# Nanobody substitutions against a Xanthomonadales hydrolase

A phenylalanine juts from a helix of the target, and the starting nanobody gathers residues from CDR1 and CDR2 around its ring. The target is a protein from Xanthomonadales annotated as ADP-ribosyl-(dinitrogen reductase) hydrolase, possibly just one domain of it. All structures and binding outcomes here come from computation, not measurement.

Target sequence: MIIPEPILAKIGTASHGNVSRREVEECFFNNAGRYATDTRPEHRSHGGSPTYWFVAETNHRRLLKIMFVRDGQDIHLKSAYPAAVHVAELFNRKTK

Starting nanobody: EVQLVESGGGLVQAGGSLRLSCAASGSISRFFLQRWYRQAPGKQRELVASIMNSGSTYYVDSVKGRFTISRDNAENTLYLQMNSLKPEDTAVYYCWDLDVVNGPNQYWGQGTQVTVSS

Here is the predicted structure of the unmutated complex.
């Protein structure tokens, strides 16, 4: 998992919920293997790959929205922040 | 397409050890996230352990200190070393892989039976 330094700095701010690298890893470990796709053209990577996202808990019961793009054999984190209830509900509808 | 084949299951007495293997084929040089799951009769399938390409691991509390997840990247093989086995570890064990090259797409193995007798 690749987290660019500007992204790591951004998600670690109070305005983005003080999210750490470890908490993002925990969400990947705790995710049941379901991923949503944001197909909106303005949210695609420079190479045309869509943004993928999911909602999962950290090991300390923080519910986060995680957003990433594919990067060859790895992923790049795009953002992470606390998930609102309606975002968690949307995730469940889109992945069922 | 990824194909996953588990092996190493069997019958063992409580306190014993087993090592499960999961060989992956297809786009073999890629590894991002792999897991072991298990399912006992009449129960929901549960996560046992996970490993990321960073080397970071996760274990459910019931197996911490007893089970070790690892990879041999050269052989493209996932392992689960199970020590101090208990009857409650009896289940079908499944390997799982997340393909990020063509995905994210998840893939499941067919499962291997582990039976721990008291």
């Amino acid at each position: 998992m690749i987290i660019p330094e500007p992204i790591l700095a951004k998600i670690g701010t109070a305005s983005h919920g003080n999210v750490s690298r470890r908490e993002v890893e925990e969400c990947f470990f705790n995710n049941a293997g379901r991923y949503a796709t944001d197909t909106r053209p303005e949210h695609r990577s420079h190479g045309g790959s869509p943004t993928y996202w999911f909602v999962a808990e950290t090991n300390h019961r923080r519910l986060l929205k995680i957003m990433f793009v594919r990067d060859g054999q790895d992923i790049h984190l795009k953002s992470a922040y606390p998930a609102a209830v309606h975002v968690a509900e949307l995730f469940n509808r889109k992945t069922k | 397409e990824v194909q996953l084949v588990e092996s190493g299951g069997g019958l063992v007495q409580a306190g014993g050890s087993l090592r499960l293997s999961c060989a992956a084929s297809g786009s073999i040089s890629r590894f991002f996230l792999q897991r072991w799951y298990r399912q006992a009769p009449g129960k929901q399938r549960e996560l046992v352990a996970s490993i990321m390409n960073s080397g970071s691991t996760y274990y459910v509390d019931s197996v911490k200190g007893r089970f070790t997840i690892s990879r041999d990247n050269a052989e493209n093989t996932l392992y689960l070393q199970m020590n101090s086995l208990k009857p409650e570890d009896t289940a079908v064990y499944y390997c799982w892989d997340l393909d990020v090259v063509n995905g994210p797409n998840q893939y499941w193995g067919q499962g291997t039976q582990v039976t721990v007798s008291s």

Residues are numbered sequentially along each chain, without an antibody numbering scheme. The phenylalanine is the target's Phe29, and the nanobody's CDR3 lies across a neighboring patch that includes the target's Tyr35, Tyr52 and Arg70. Each mutant is built from the best design so far and compared with it.

## Lysine in place of Leu98

Leu98, in CDR3, packs against the target's Tyr35. What happens with a charged lysine here?

Predicted affinity falls, and the mutant has no dependable modelled pose. A flexible, charged side chain is probably a poor substitute for leucine's compact hydrocarbon against the ring.

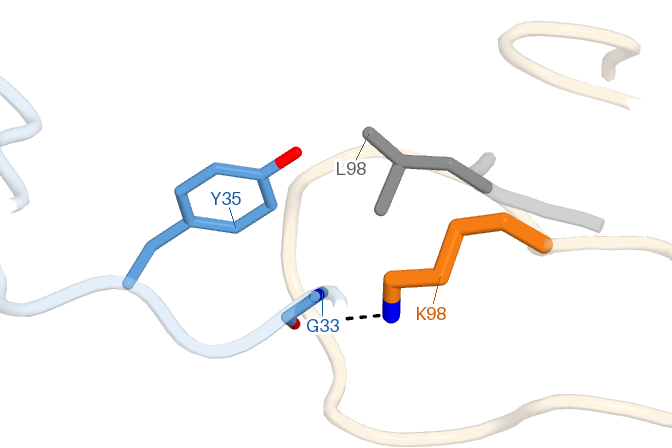
Lysine in place of Leu98 near the target's Gly33 and Tyr35, with the old side chain gray, the new one orange and target residues blue. Throughout, dashed lines are the polar contacts of just the one model drawn; the text counts only contacts that most of the models share.

## Tryptophan in place of Pro104

Pro104, in CDR3, rests against the target's Tyr35, Tyr52 and Phe68. How does tryptophan fare among these aromatic rings?

The substitution is predicted to be damaging, and the nanobody cannot be placed reliably. Tryptophan may be too large, and it also removes proline's restraint on the loop.

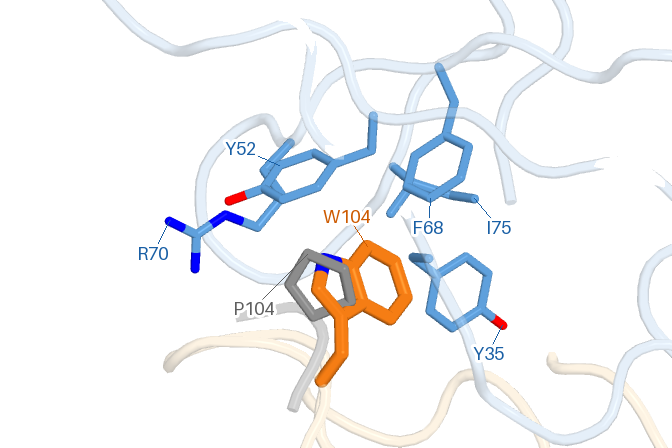
Tryptophan in place of Pro104, with the target's Tyr35, Tyr52 and Phe68.

## Proline in place of Leu98

What if Leu98, the partner of the target's Tyr35, gives way to a nonpolar proline?

The result is a predicted loss, with an uncertain pose. Proline has less reach and no backbone NH, so being nonpolar is apparently not enough. Leucine stays.

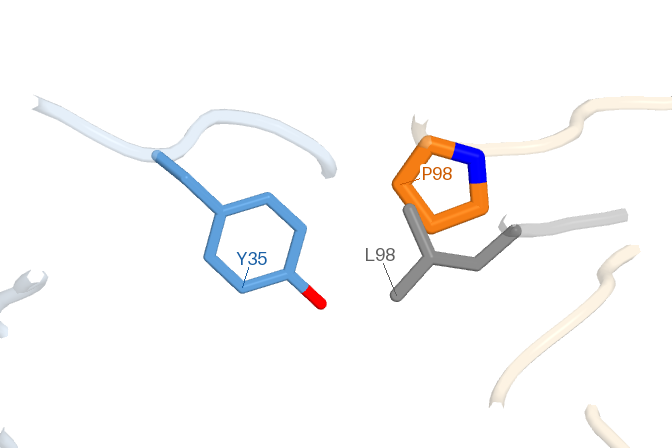
Proline in place of Leu98, beside the target's Tyr35.

## Histidine in place of Ser54

Ser54, in CDR2, only grazes the target's Glu25. What does the larger histidine do here?

Predicted affinity drops, and no convincing complex emerges. So light a contact explains little, though the ring may crowd this turn of the loop.

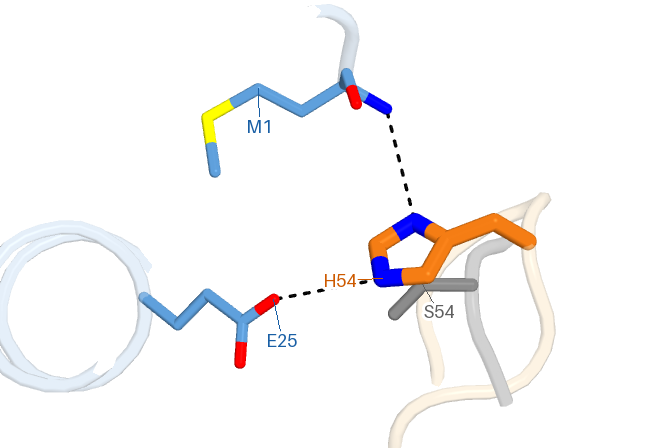
Histidine in place of Ser54, near the target's Met1 and Glu25.

## Leucine in place of Val101

Val101, in CDR3, makes a backbone hydrogen bond to the target's Arg70 and packs against its Gln73. Does an extra carbon matter?

Predicted affinity rises, and this mutant becomes the best design so far. Leu101 keeps the backbone bond and packs against the target's Gly72 instead. Moving the side chain's branch away from the backbone may let the loop settle more comfortably.

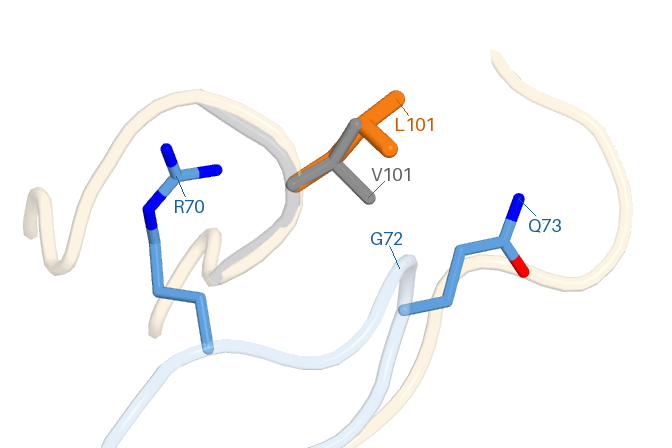
Leucine in place of Val101, with the target's Arg70, Gly72 and Gln73.

## Tyrosine in place of Gly103

The backbone of Gly103, in CDR3, hydrogen-bonds to the target's Tyr52 and Arg70. What follows from adding a tyrosine side chain?

A large predicted loss follows, with no trustworthy pose. Glycine probably permits a close approach or a backbone bend that tyrosine cannot match.

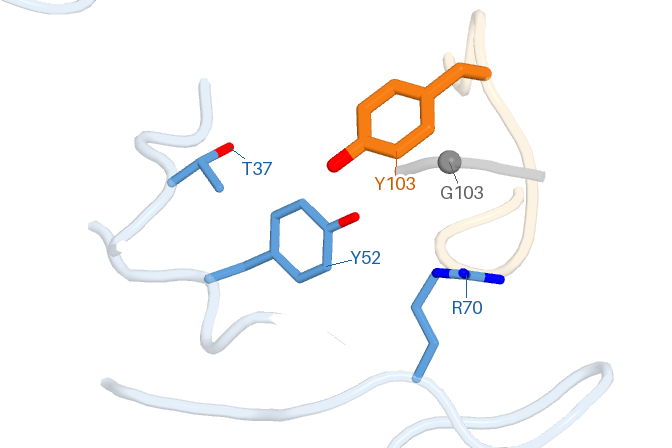
Tyrosine in place of Gly103, laid onto the earlier design's pose, with the target's Thr37, Tyr52 and Arg70.

## Leucine in place of Val100

Val100, in CDR3, packs against the target's Gln73, Asp74 and Ile75. How does leucine compare here?

It is predicted to be damaging. Leu100 keeps Ile75 but otherwise turns toward the target's Tyr35 and Phe68. The nanobody's Leu101 shifts from Gly72 to Gln73 and Asp74, while its Arg30 loses Gln73. The longer side chain seems to displace the loop, so new hydrophobic contacts need not mean a better fit.

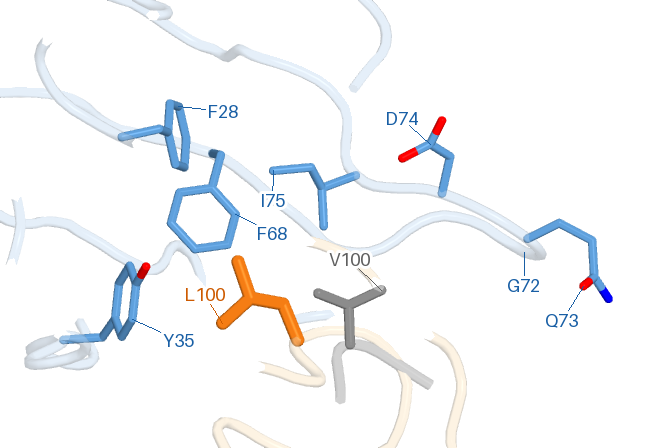
Leucine in place of Val100, with the target's Tyr35, Phe68, Gln73, Asp74 and Ile75.

## Leucine in place of Met52 and arginine in place of Thr57

In CDR2, Met52 packs against the target's Met1, Glu25 and Phe29, while Thr57 just brushes its Arg22 and Phe29. What do the two substitutions do together?

They bring a predicted gain, and both are carried forward. Leu52 packs against Glu25 and Phe29, and Arg57 hardly meets the target. The nanobody's Ser54 gains a hydrogen bond to Glu25, while its Gln106 stops packing on the target's Gly33. Leucine may fit more snugly, but this mutant alone cannot assign the credit.

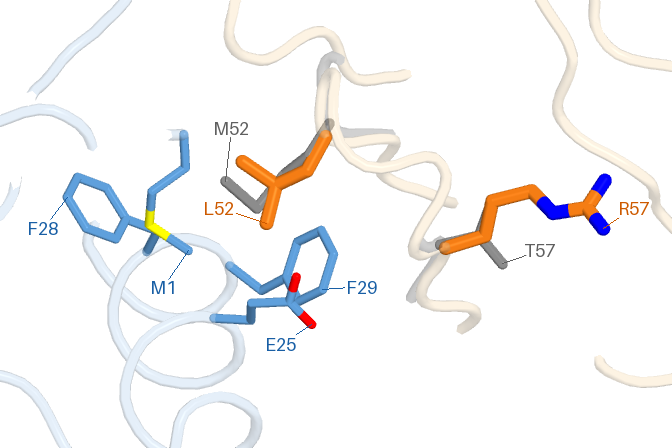
Leucine in place of Met52 and arginine in place of Thr57, with the target's Met1, Glu25 and Phe29.

## Tyrosine in place of Ser54 and isoleucine in place of Arg57

Ser54 now hydrogen-bonds to the target's Glu25, and Arg57 skims its Phe29. How does a more hydrophobic pair perform?

Predicted affinity falls sharply, and the pose is unresolved. Bulk at position 54 is a plausible cause, given the histidine result, but isoleucine may contribute too.

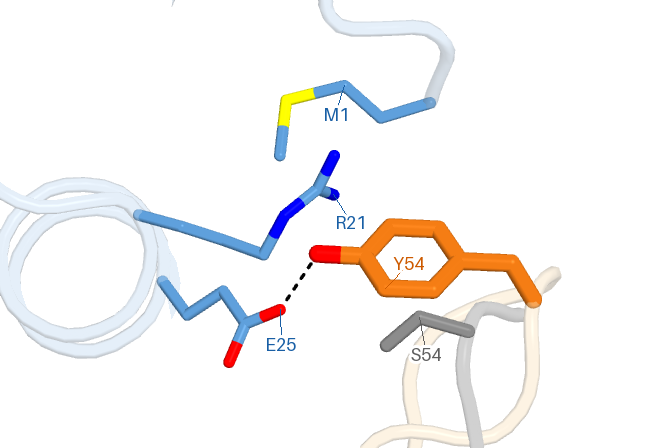
Tyrosine in place of Ser54, with the target's Met1, Arg21 and Glu25.

## Serine in place of Leu101

Leu101 packs against the target's Gly72, and its backbone now bonds to both Arg70 and Gln73. What does a small polar residue change?

Serine is predicted to be tolerated, with no clear gain, so leucine stays. Ser101 keeps the Arg70 bond and packs against Gln73. The nanobody's Asp99 and Gly103 lose hydrogen bonds, while its Gln106 gains contact with the target's Gly33. Position 101 seems to need its backbone bond more than a hydrophobic side chain.

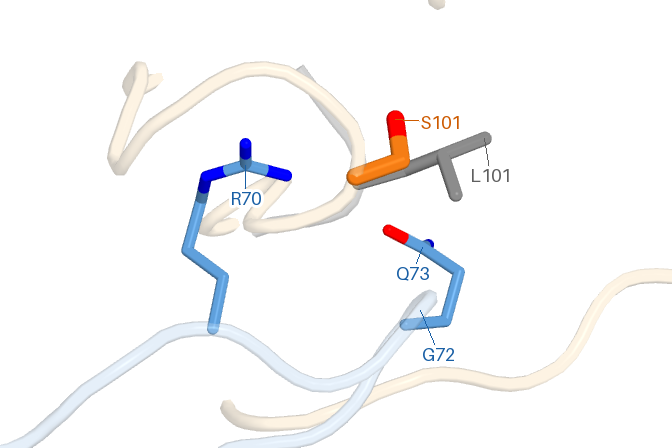
Serine in place of Leu101, with the target's Arg70, Gly72 and Gln73.

## Methionine in place of Phe32 and tyrosine in place of Val100

Phe32, in CDR1, packs against the target's Met1, Phe28 and Ile75. Val100 lies against the target's Gln73 to Ile75, with a backbone bond to Gln73. What if one position loses a ring and the other gains one?

The pair is predicted to be severely damaging, and no reliable pose is found. Lost packing at 32, crowding at 100, or both could be responsible.

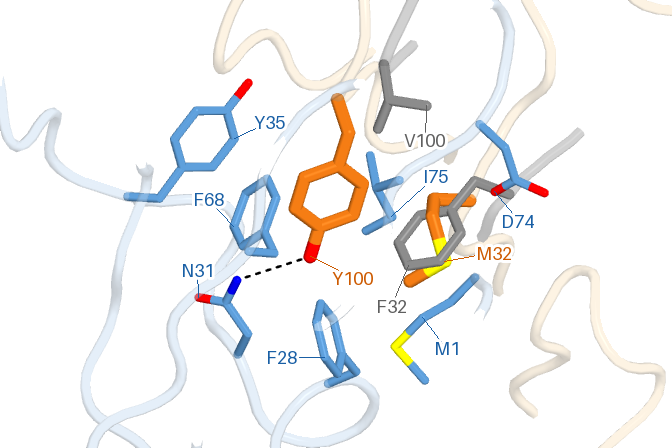
Methionine in place of Phe32 and tyrosine in place of Val100, with the target's Met1, Phe28, Tyr35 and Ile75.

## Threonine in place of Arg57

Arg57 makes only glancing contact with the target's Phe29. What does restoring threonine do?

Predicted affinity is essentially unchanged, and arginine is retained. Thr57 makes a backbone hydrogen bond to the target's Arg22, while the nanobody's Ser56 loses its packing on Phe29. Since this mutant still carries Leu52, that leucine probably accounts for the earlier pair's predicted gain.

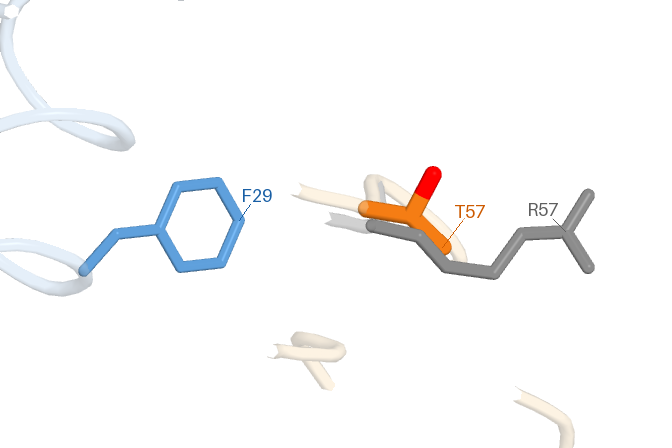
Threonine in place of Arg57, beside the target's Phe29.

## Valine in place of Leu33

Leu33, in CDR1, packs against the target's Phe29. How much does shortening it matter?

Predicted affinity falls steeply, and the modelled placement becomes doubtful. Valine is also hydrophobic, but it probably lacks the reach to meet the ring.

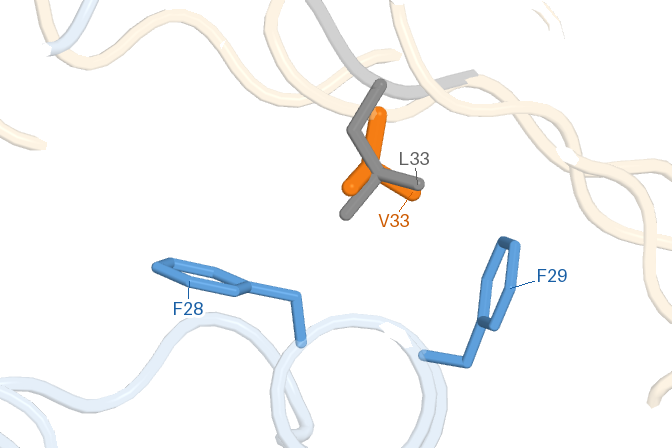
Valine in place of Leu33, with the target's Phe28 and Phe29.

## Methionine in place of Leu52 and leucine in place of Val100

Leu52 contacts the target's Glu25 and Phe29, and Val100 its Gln73, Asp74 and Ile75. How do these substitutions combine?

They give a large predicted loss and no credible pose. Earlier comparisons favor the outgoing residue at each position, so both may contribute, though their shares are unknown.

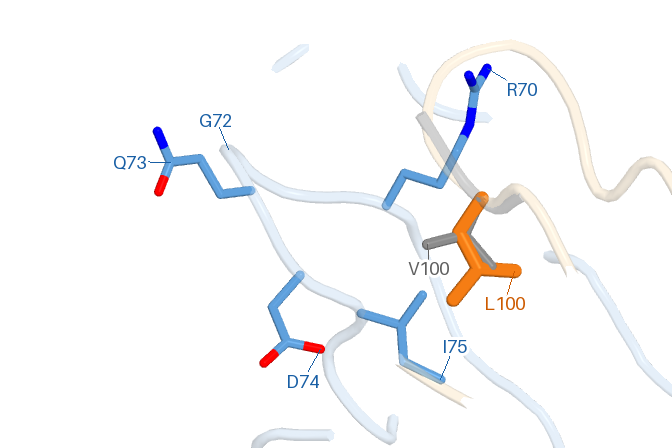
Leucine in place of Val100, with the target's Arg70, Gln73, Asp74 and Ile75.

## Phenylalanine in place of Leu52

Leu52 sits against the target's Glu25 and Phe29. What happens when an aromatic ring takes its place?

This is predicted to be highly damaging, leaving the pose uncertain. The space beside Phe29 seems to suit aliphatic side chains, leucine more than methionine, and may be too tight for a rigid ring.

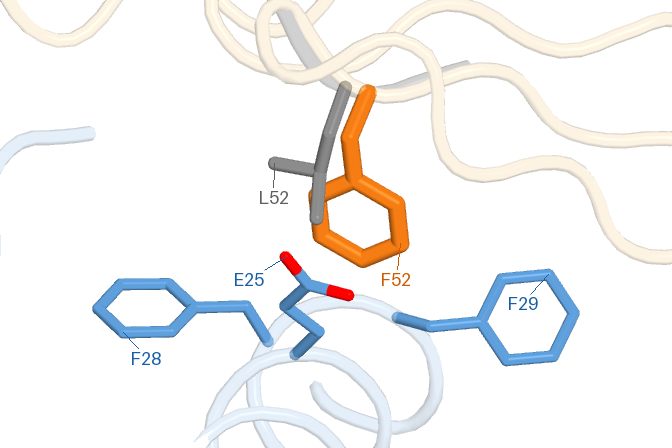
Phenylalanine in place of Leu52, with the target's Glu25, Phe28 and Phe29.

## Glycine in place of Pro104

Pro104 now packs against the target's Tyr35 and Tyr52. What comes of removing its side chain?

Predicted affinity falls a long way, and the complex cannot be modelled with confidence. Taken with the tryptophan mutant, this suggests that proline supplies both the appropriate size and a stiff backbone.

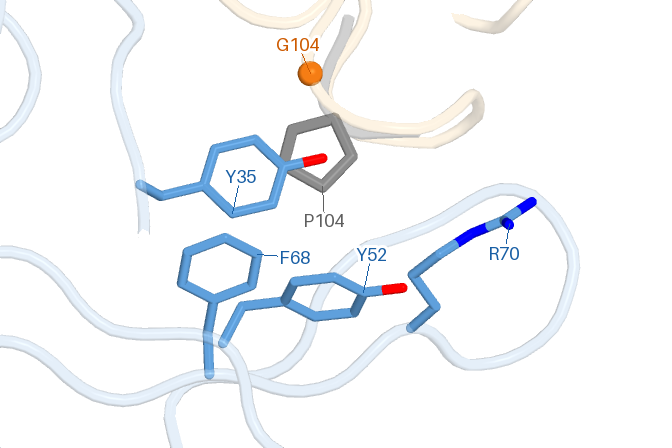
Glycine in place of Pro104, with the target's Tyr35, Tyr52, Phe68 and Arg70.

## Glutamine in place of Tyr58

Tyr58, in CDR2, packs against the target's Phe29. How does an amide compare with the ring?

Glutamine is predicted to be advantageous and joins the best design so far. Gln58 still packs against Phe29 and adds hydrogen bonds to the target's Asn30 and Asn59, with small shifts in contacts elsewhere. Its amide can both donate and accept hydrogen bonds, which likely suits this polar rim.

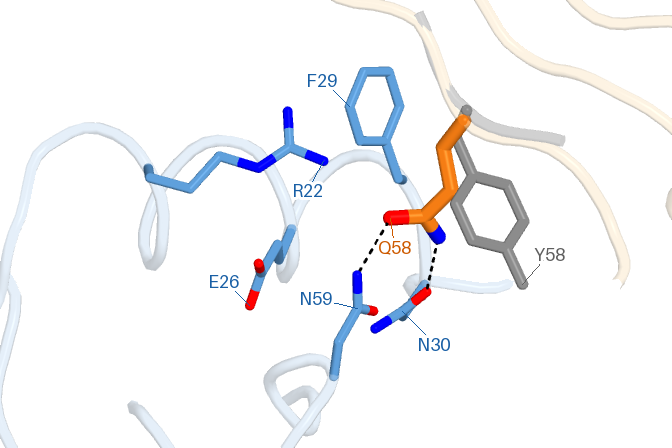
Glutamine in place of Tyr58, with the target's Phe29, Asn30 and Asn59.

## Leucine in place of Phe32

Phe32 spans the target's Met1, Phe28 and Ile75. What does a smaller hydrophobic residue do here?

It brings a large predicted loss, so phenylalanine stays. Leu32 keeps Phe28 and Ile75 but loses Met1. Hydrogen bonds also disappear from the nanobody's Arg35, Gln58 and Asp99 to the target's Phe28, Asn30 and Gln73, respectively. The full ring may help seat the whole interface.

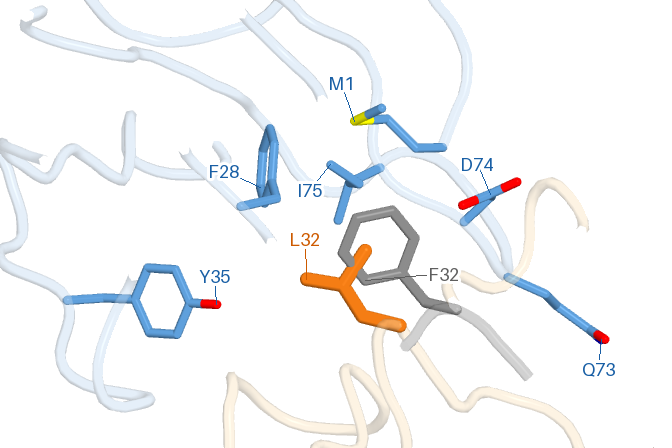
Leucine in place of Phe32, with the target's Met1, Phe28 and Ile75.

## The resulting design

The best design overall carries leucine in place of Met52, arginine in place of Thr57, glutamine in place of Tyr58 and leucine in place of Val101. Its predicted affinity is far above that of the start, and its interface is modelled with confidence.

Final nanobody: EVQLVESGGGLVQAGGSLRLSCAASGSISRFFLQRWYRQAPGKQRELVASILNSGSRQYVDSVKGRFTISRDNAENTLYLQMNSLKPEDTAVYYCWDLDVLNGPNQYWGQGTQVTVSS

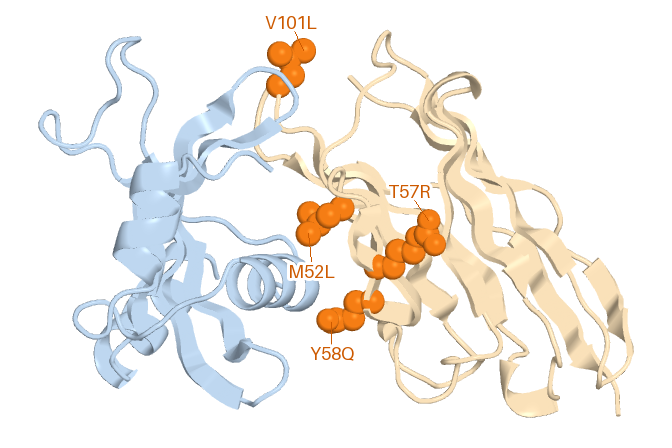
The whole final complex, with the target pale blue, the nanobody pale orange and side chains that differ from the start as orange spheres.

## What this target wants from a binder

Around the target's Phe29, the predictions favor leucines at binder positions 33 and 52, with glutamine at 58 reaching the nearby asparagines. They favor phenylalanine at 32 against the target's Met1, Phe28 and Ile75, and a small serine at 54 beside its Glu25. The binder's Arg35, Asn53 and Ser56 supply further modelled hydrogen bonds, though none was varied.

In CDR3, the predictions favor leucine at 98 against the target's Tyr35, a compact valine at 100, glycine at 103 and proline at 104. Position 101 offers a backbone bond to the target's Arg70 and accepts leucine or serine, while 57 in CDR2 accepts arginine or threonine.

The predictions argue against added bulk at 54, 100, 103 and 104, a ring at 52, lysine or proline at 98, and trimming the side chains at 32, 33 or 104.